# Reviewing a minibinder against a Natronobacterium transcriptional regulator

The binder covers a helix rich in basic side chains and part of the neighbouring strands on its target, a transcriptional regulator from Natronobacterium. All structures and effects described here are model predictions, untested by experiment.

Target sequence: MSRYTSPRVDDSTDNGTILGLLSDDYAREILQALSEDPATAEELTDRCSGSKVTVYRRLNDLEENSLVSATTDISRDGHHCKVYRNALSEVTVSITGDGPEVEVVRTGGRQ

Starting binder, 89 residues: HLPVKELEPIRVEFDFPEDLALVEVEIDGVPENFLISGFQESVRKGSTAEMVPMEIGEKVTVKPTQLGENEYRLVFEFDGVIYIVRIEQ

Computed backbone of the complex, before any changes:
Amino acid sequence: MSRYTSPRVDDSTDNGTILGLLSDDYAREILQALSEDPATAEELTDRCSGSKVTVYRRLNDLEENSLVSATTDISRDGHHCKVYRNALSEVTVSITGDGPEVEVVRTGGRQ
Amino acid sequence: HLPVKELEPIRVEFDFPEDLALVEVEIDGVPENFLISGFQESVRKGSTAEMVPMEIGEKVTVKPTQLGENEYRLVFEFDGVIYIVRIEQ
Repeated sequence: MSRYTSPRVDDSTDNGTILGLLSDDYAREILQALSEDPATAEELTDRCSGSKVTVYRRLNDLEENSLVSATTDISRDGHHCKVYRNALSEVTVSITGDGPEVEVVRTGGRQ
Repeated sequence: HLPVKELEPIRVEFDFPEDLALVEVEIDGVPENFLISGFQESVRKGSTAEMVPMEIGEKVTVKPTQLGENEYRLVFEFDGVIYIVRIEQ
């Protein structure tokens, strides 16, 4: 059985991005908070260190890489708000001849 | 056809190393925080940027333009309305 290297779709193996986010203290703090309970962005600024813009940027980076998810819910004021949830279950890093490979297992956002 | 409204920002924060702007406005009595990535780059190139509402809604695009040394205009559509917001560094 012949095997040749298939081109990986370079739409972004996000190995460097995922590893970079997991190395970031603010991003890890957000992931830890969301592993406890879902939260709005404003609630996260109250619970996490860093400035509001710092927390919001890390939260957006996590969402862009599907490590957190957001759904629209009804706030106690009766209007819609985004609620963020952890979407990361497991990360495995393997060292191969092509360098590090990152495998991410994500939780499904089910209701 | 869309209505146009000017808003005063409630709060503006910049993070220049990461090229971010966070703009809080009030829309229909509800505060909304918009995170804009690539702010200065978009101004420099005359391009649009993505703007993420952190409280309600989906990403939109914004075109930031420079009005003066430390003053900018943001134009974006949100929920069927065109908003114009002037911000300063």

Every mutation is in the binder. Each variant is built on and compared with the reference, the best design so far.

## Leucine 20 to lysine, leucine 22 to alanine

Both leucines sit on strand 3, Leu20 against target Val53 and Arg57, and Leu22 against target Lys52, Val53 and Tyr56. For this variant, binding probably deteriorates sharply. No reliable pose emerges. Lysine may repel Arg57, while alanine may leave a gap.

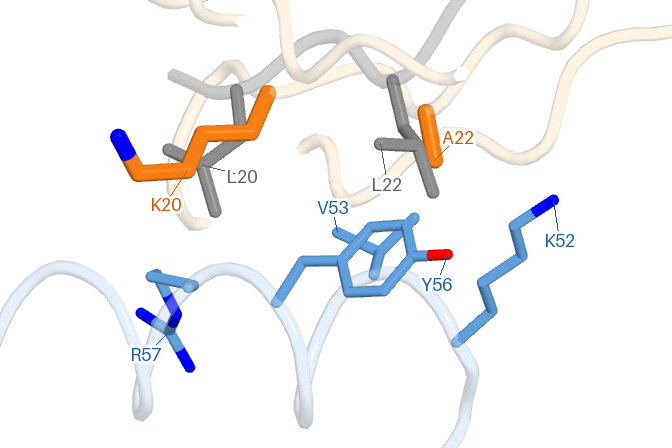
Leucine 20 to lysine and leucine 22 to alanine near Lys52, Val53, Tyr56 and Arg57, with old side chains gray, new ones orange and target residues blue. Dashes in these pictures mark polar contacts in a single prediction; some don't hold up in repeat predictions, and the text doesn't count them.

## Glycine 57 to glutamine, lysine 59 to histidine

On strand 6, Gly57 grazes target Lys82 and Lys59 forms a salt bridge with target Glu64. The pair weakens predicted binding. Gln57 rests on Lys82 and hydrogen-bonds to the target's Ala70 backbone, but His59 hardly reaches Glu64, and binder Pro53 loses its backbone bond to Lys82. These losses may outweigh the gains.

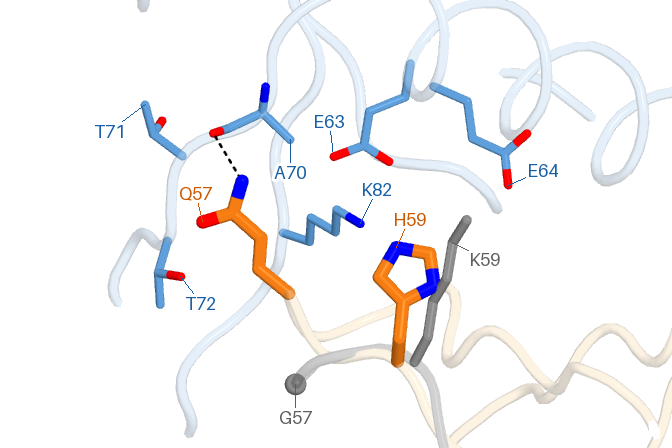
Glycine 57 to glutamine and lysine 59 to histidine near target Glu64, Ala70 and Lys82.

## Glutamate 18 to glycine, valine 30 to leucine

Glu18, in a loop, pairs with target Arg58, while Val30 on strand 4 brushes target His79. These mutations are predicted to be highly detrimental. The model cannot place the binder confidently. Glycine removes an acid facing a basic surface and may loosen the loop, though leucine could also contribute.

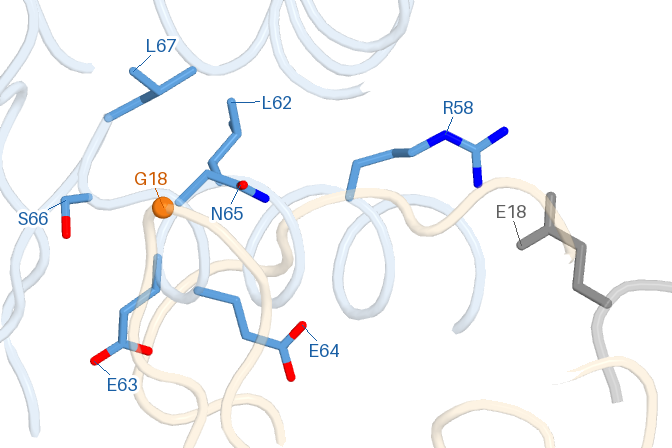
Glutamate 18 to glycine, overlaid on the reference pose near target Arg58.

## Serine 37 to tyrosine, glycine 57 to alanine

Ser37 on strand 4 hydrogen-bonds to target Arg57, and binder Gly57 skims target Lys82. Predicted binding holds roughly steady, and the reference stays. Tyr37 bonds to target Asn60 instead, while Ala57 makes only glancing contact. Gains and losses across the interface seem to cancel.

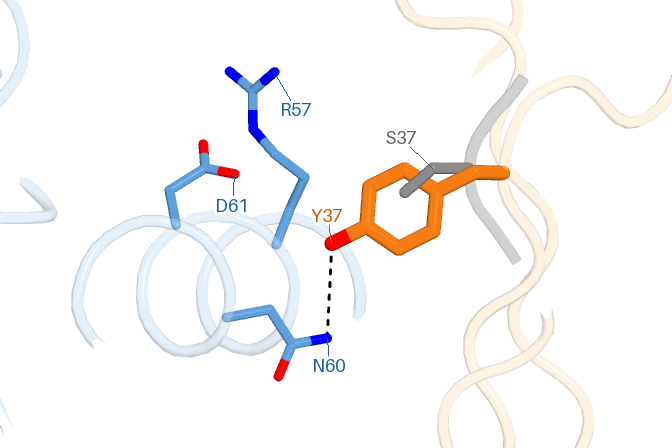
Serine 37 to tyrosine near target Arg57, Asn60 and Asp61.

## Glutamate 18 to glutamine, proline 53 to glutamate

Glu18 pairs with target Arg58, and the backbone of Pro53, on strand 5, bonds to target Lys82. Binding probably deteriorates. Gln18 hydrogen-bonds to target Arg57, while binder Glu53 finds no lasting partner. A neutral amide may be a poor substitute for the salt bridge, but either mutation could be responsible.

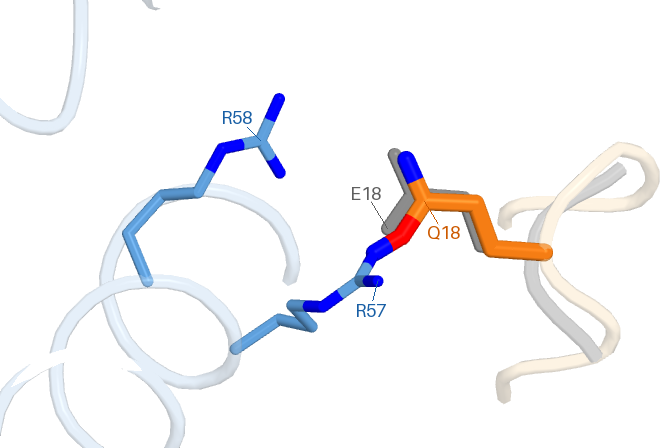
Glutamate 18 to glutamine near target Arg57 and Arg58.

## Proline 53 to valine, methionine 54 to phenylalanine

Next to Pro53 and its bond to target Lys82, the loop residue Met54 lies against target Ala41, Tyr56 and Leu59. The pair strengthens predicted binding and becomes the reference. Binder Val53 has no stable contact, but Phe54 takes over the backbone bond to Lys82 and packs against target Tyr56, Leu59, Asn60 and Tyr84. Replacing rigid proline may help the loop settle, or the ring may fit better.

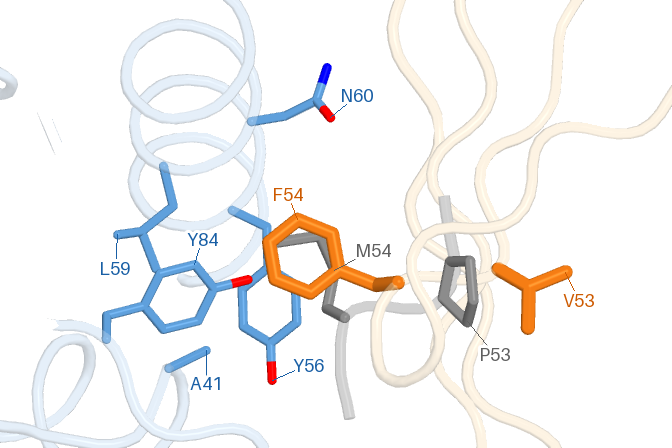
Proline 53 to valine and methionine 54 to phenylalanine near target Tyr56, Leu59, Asn60 and Tyr84.

## Leucine 20 to aspartate, phenylalanine 54 to methionine

Leu20 rests on target Val53 and Arg57, and Phe54 occupies the patch around target Tyr56. These mutations are predicted to be beneficial, and both carry forward. Asp20 forms a salt bridge with Arg57, although binder Glu18 loses its bridge to target Arg58. Met54 packs against target Tyr56 and Asn60. The new charge pair plausibly helps, and the ring appears dispensable.

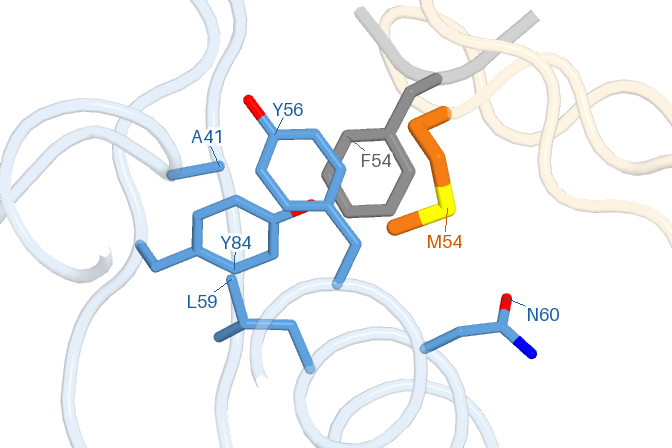
Phenylalanine 54 to methionine near target Tyr56, Leu59, Asn60 and Tyr84.

## Arginine 11 to glycine, aspartate 20 to arginine

Arg11 on strand 2 lies against the like-charged target Lys52, and Asp20 pairs with target Arg57. Predicted binding falls far below the reference. Gly11 loses contact, and Arg20 pairs with target Asp61 but still presses on Arg57. Repulsion there, lost packing and a more flexible strand could all contribute.

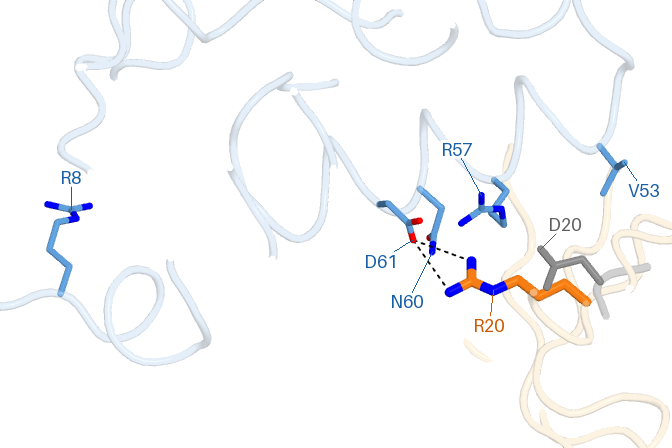
Aspartate 20 to arginine near target Arg57 and Asp61.

## Valine 30 to glutamine, arginine 44 to lysine

Val30 now packs against target His79, while Arg44 on helix 1 has no regular partner. Binding probably persists about unchanged, so neither mutation is kept. Gln30 only skims the His79 region and Lys44 stays free, suggesting that this edge contributes little.

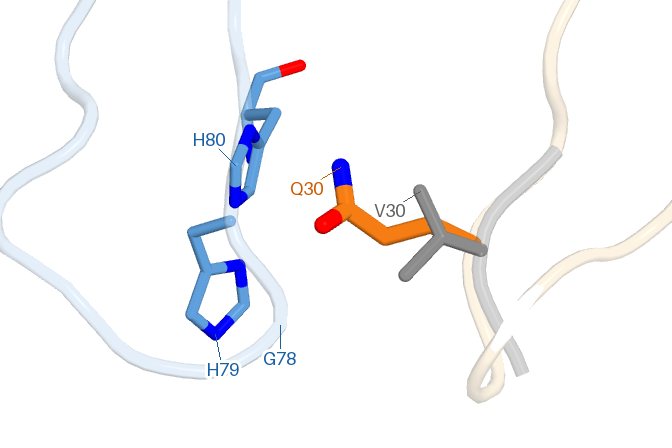
Valine 30 to glutamine near target Gly78, His79 and His80.

## Phenylalanine 14 to serine, lysine 59 to serine

Phe14 on strand 2 grazes target Val53, and Lys59 pairs with target Glu64. The pair weakens predicted binding. Ser14 still grazes Val53, but Ser59 loses contact. As with histidine, the missing salt bridge is a likely cost, though losing Phe14 might also unsettle the fold.

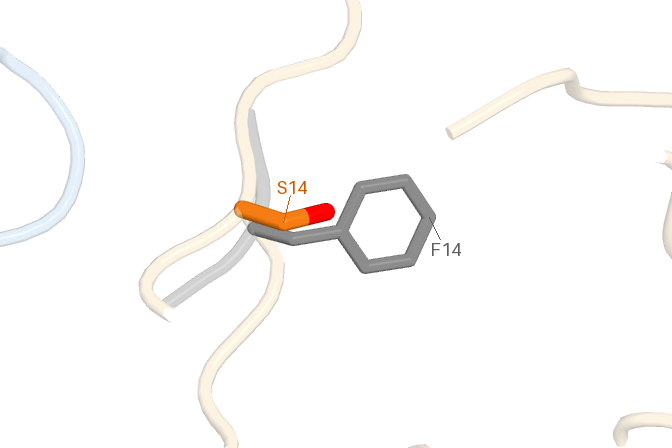
Phenylalanine 14 to serine, with no target residue close enough to show.

## Glutamate 18 to glutamine, leucine 22 to glutamine

In this reference Glu18 pairs with target Arg57, while Leu22 covers target Lys52, Val53 and Tyr56. These mutations are predicted to be strongly detrimental. No dependable pose is found. Putting a polar amide on a hydrophobic patch probably compounds the loss of charge.

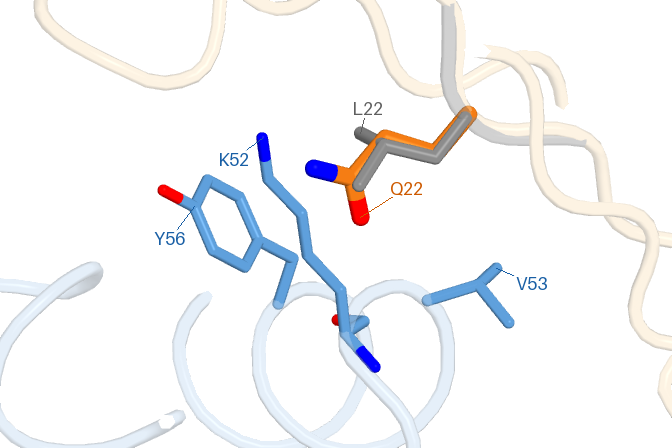
Leucine 22 to glutamine, overlaid on the reference pose near target Lys52, Val53 and Tyr56.

## Arginine 11 to phenylalanine, glutamate 32 to tyrosine

Arg11 lies against target Lys52, and Glu32 on strand 4 makes no lasting contact. Predicted binding improves, making this variant the reference. Phe11 packs against Lys52, while Tyr32 stays off the target. Unlike glycine, phenylalanine preserves packing while removing the like charge, a plausible explanation although its effect is not isolated.

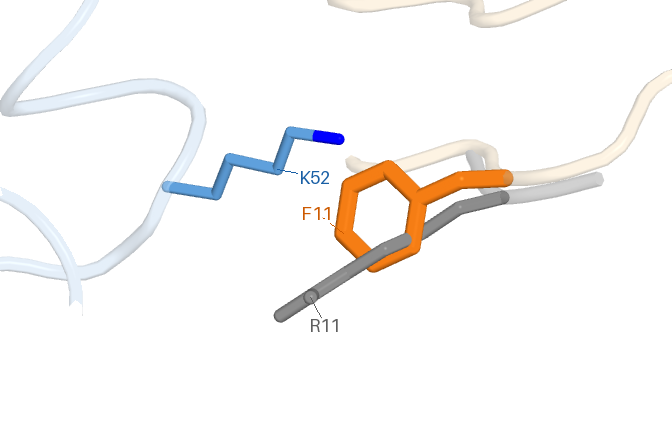
Arginine 11 to phenylalanine beside target Lys52.

## Alanine 21 to tyrosine, leucine 22 to phenylalanine

On strand 3, Ala21 brushes target Val53 beside the patch that Leu22 covers. Binding probably deteriorates greatly. Phe22 keeps leucine's partners, Tyr21 has none, and binder Asn33 loses its hydrogen bond to target Lys52. The contacts hardly explain so large a drop; the rings may crowd the interface or the fold.

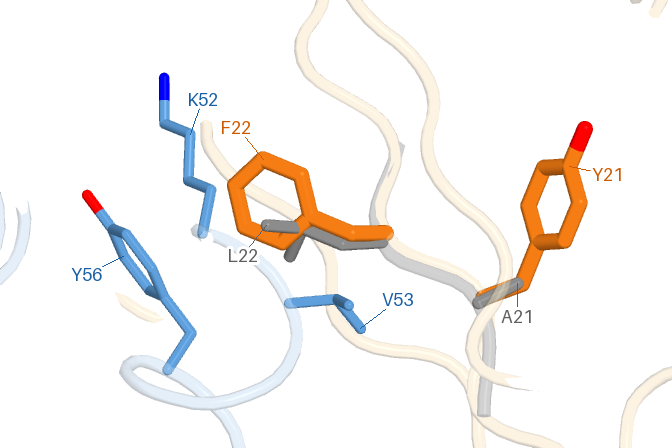
Alanine 21 to tyrosine and leucine 22 to phenylalanine near target Lys52, Val53 and Tyr56.

## Arginine 86 to lysine, glutamate 88 to arginine

Neither strand 8 residue engages the target. The pair leaves predicted binding essentially unchanged and is not kept. The replacements also stay clear of the interface, which probably explains the tolerance.

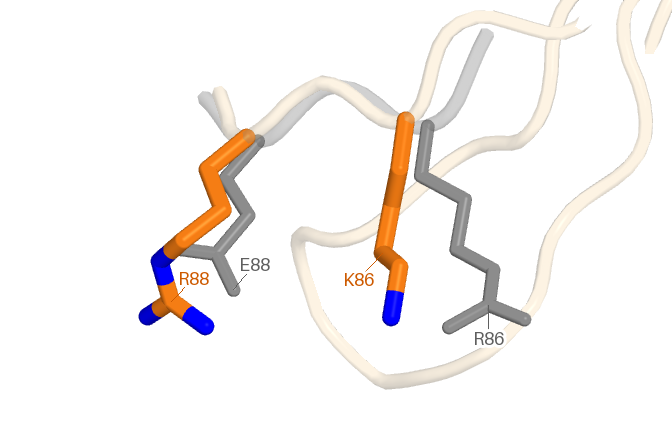
Arginine 86 to lysine and glutamate 88 to arginine, with no target residue close enough to show.

## Leucine 35 to alanine, methionine 54 to leucine

Leu35 on strand 4 rests on target Arg57 and Asn60, and Met54 on target Tyr56 and Asn60. These mutations are predicted to be severely detrimental. The binder's placement becomes uncertain. Alanine probably leaves a hollow, and branched leucine may fit less well than methionine or phenylalanine.

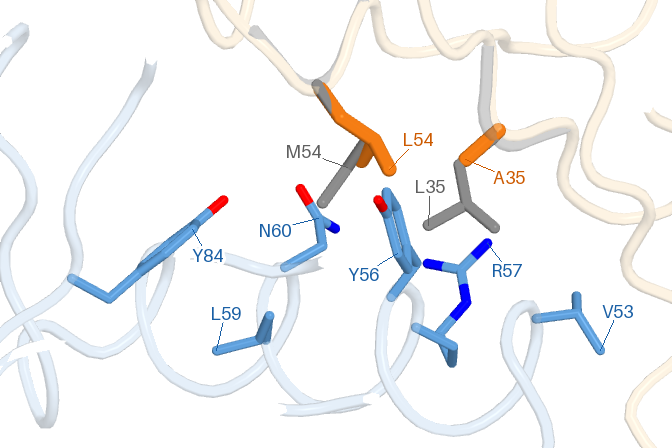
Leucine 35 to alanine and methionine 54 to leucine, overlaid on the reference pose near target Tyr56, Arg57 and Asn60.

## Aspartate 20 to glutamine, leucine 22 to valine

Asp20 pairs with target Arg57, and Leu22 packs against target Lys52, Val53 and Tyr56. Predicted binding drops well below the reference. Gln20 touches Arg57 without a salt bridge, Val22 keeps leucine's partners, and binder Met54 loses its backbone bond to target Lys82. Lost charge and a shallower fit may both matter.

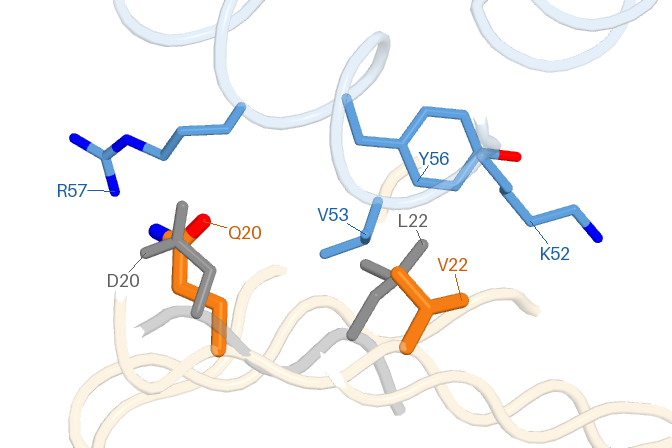
Aspartate 20 to glutamine and leucine 22 to valine near target Lys52, Val53, Tyr56 and Arg57.

## Leucine 35 to lysine, glutamate 55 to glutamine

Leu35 lies against target Arg57 and Asn60, while the loop residue Glu55 grazes target Lys82. Binding probably deteriorates steeply. The binder adopts a different pose, with Gln55 on target Tyr56 and Lys35 out of contact. A positive charge replacing hydrophobic packing beside Arg57 may drive the move.

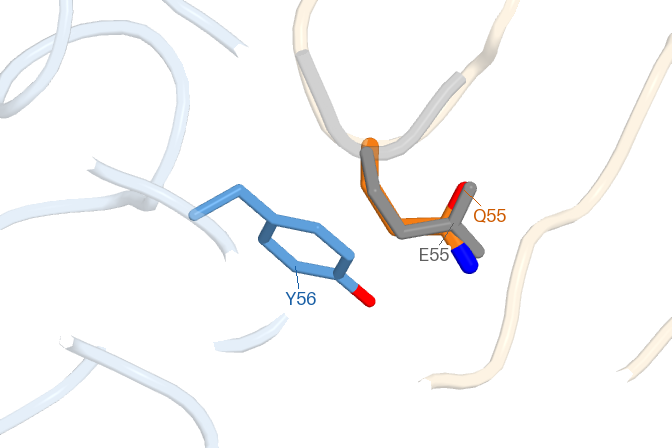
Glutamate 55 to glutamine near target Tyr56, with the reference overlaid on the variant's pose.

## The resulting design and the target's preferences

The best design carries arginine 11 to phenylalanine, leucine 20 to aspartate, glutamate 32 to tyrosine and proline 53 to valine, with Met54 restored. It is predicted to bind far better than the start, with a confidently modelled interface.

Final sequence: HLPVKELEPIFVEFDFPEDDALVEVEIDGVPYNFLISGFQESVRKGSTAEMVVMEIGEKVTVKPTQLGENEYRLVFEFDGVIYIVRIEQ

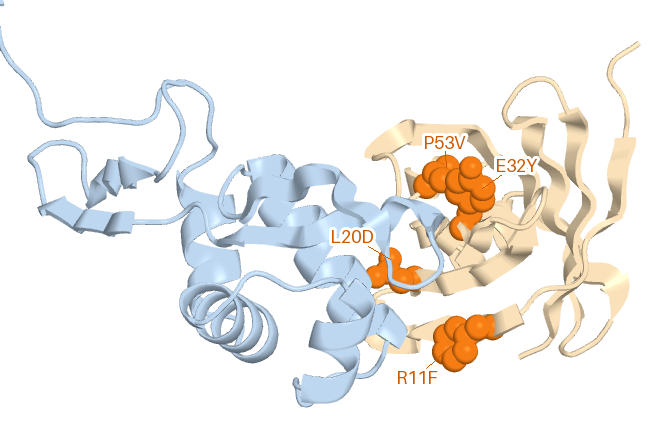
The final complex, with the target pale blue, the binder pale orange and side chains that differ from the start as orange spheres.

Because mutations come in pairs, lessons about single positions remain inferences. The predictions favor hydrophobic packing along the target helix: binder Leu22 on Lys52, Val53 and Tyr56, Leu35 on Arg57 and Asn60, methionine or phenylalanine at binder position 54 on Tyr56, and Phe11 on Lys52. Around this they favor complementary charges, with binder Asp20 and Glu18 facing target Arg57 and Arg58, and binder Lys59 facing target Glu64.

The predictions argue against positive side chains at binder positions 20 and 35, neutralizing Glu18 or Asp20, and removing Lys59. Above all they favor keeping Leu22 and Leu35, since every variant that replaces either fares far worse.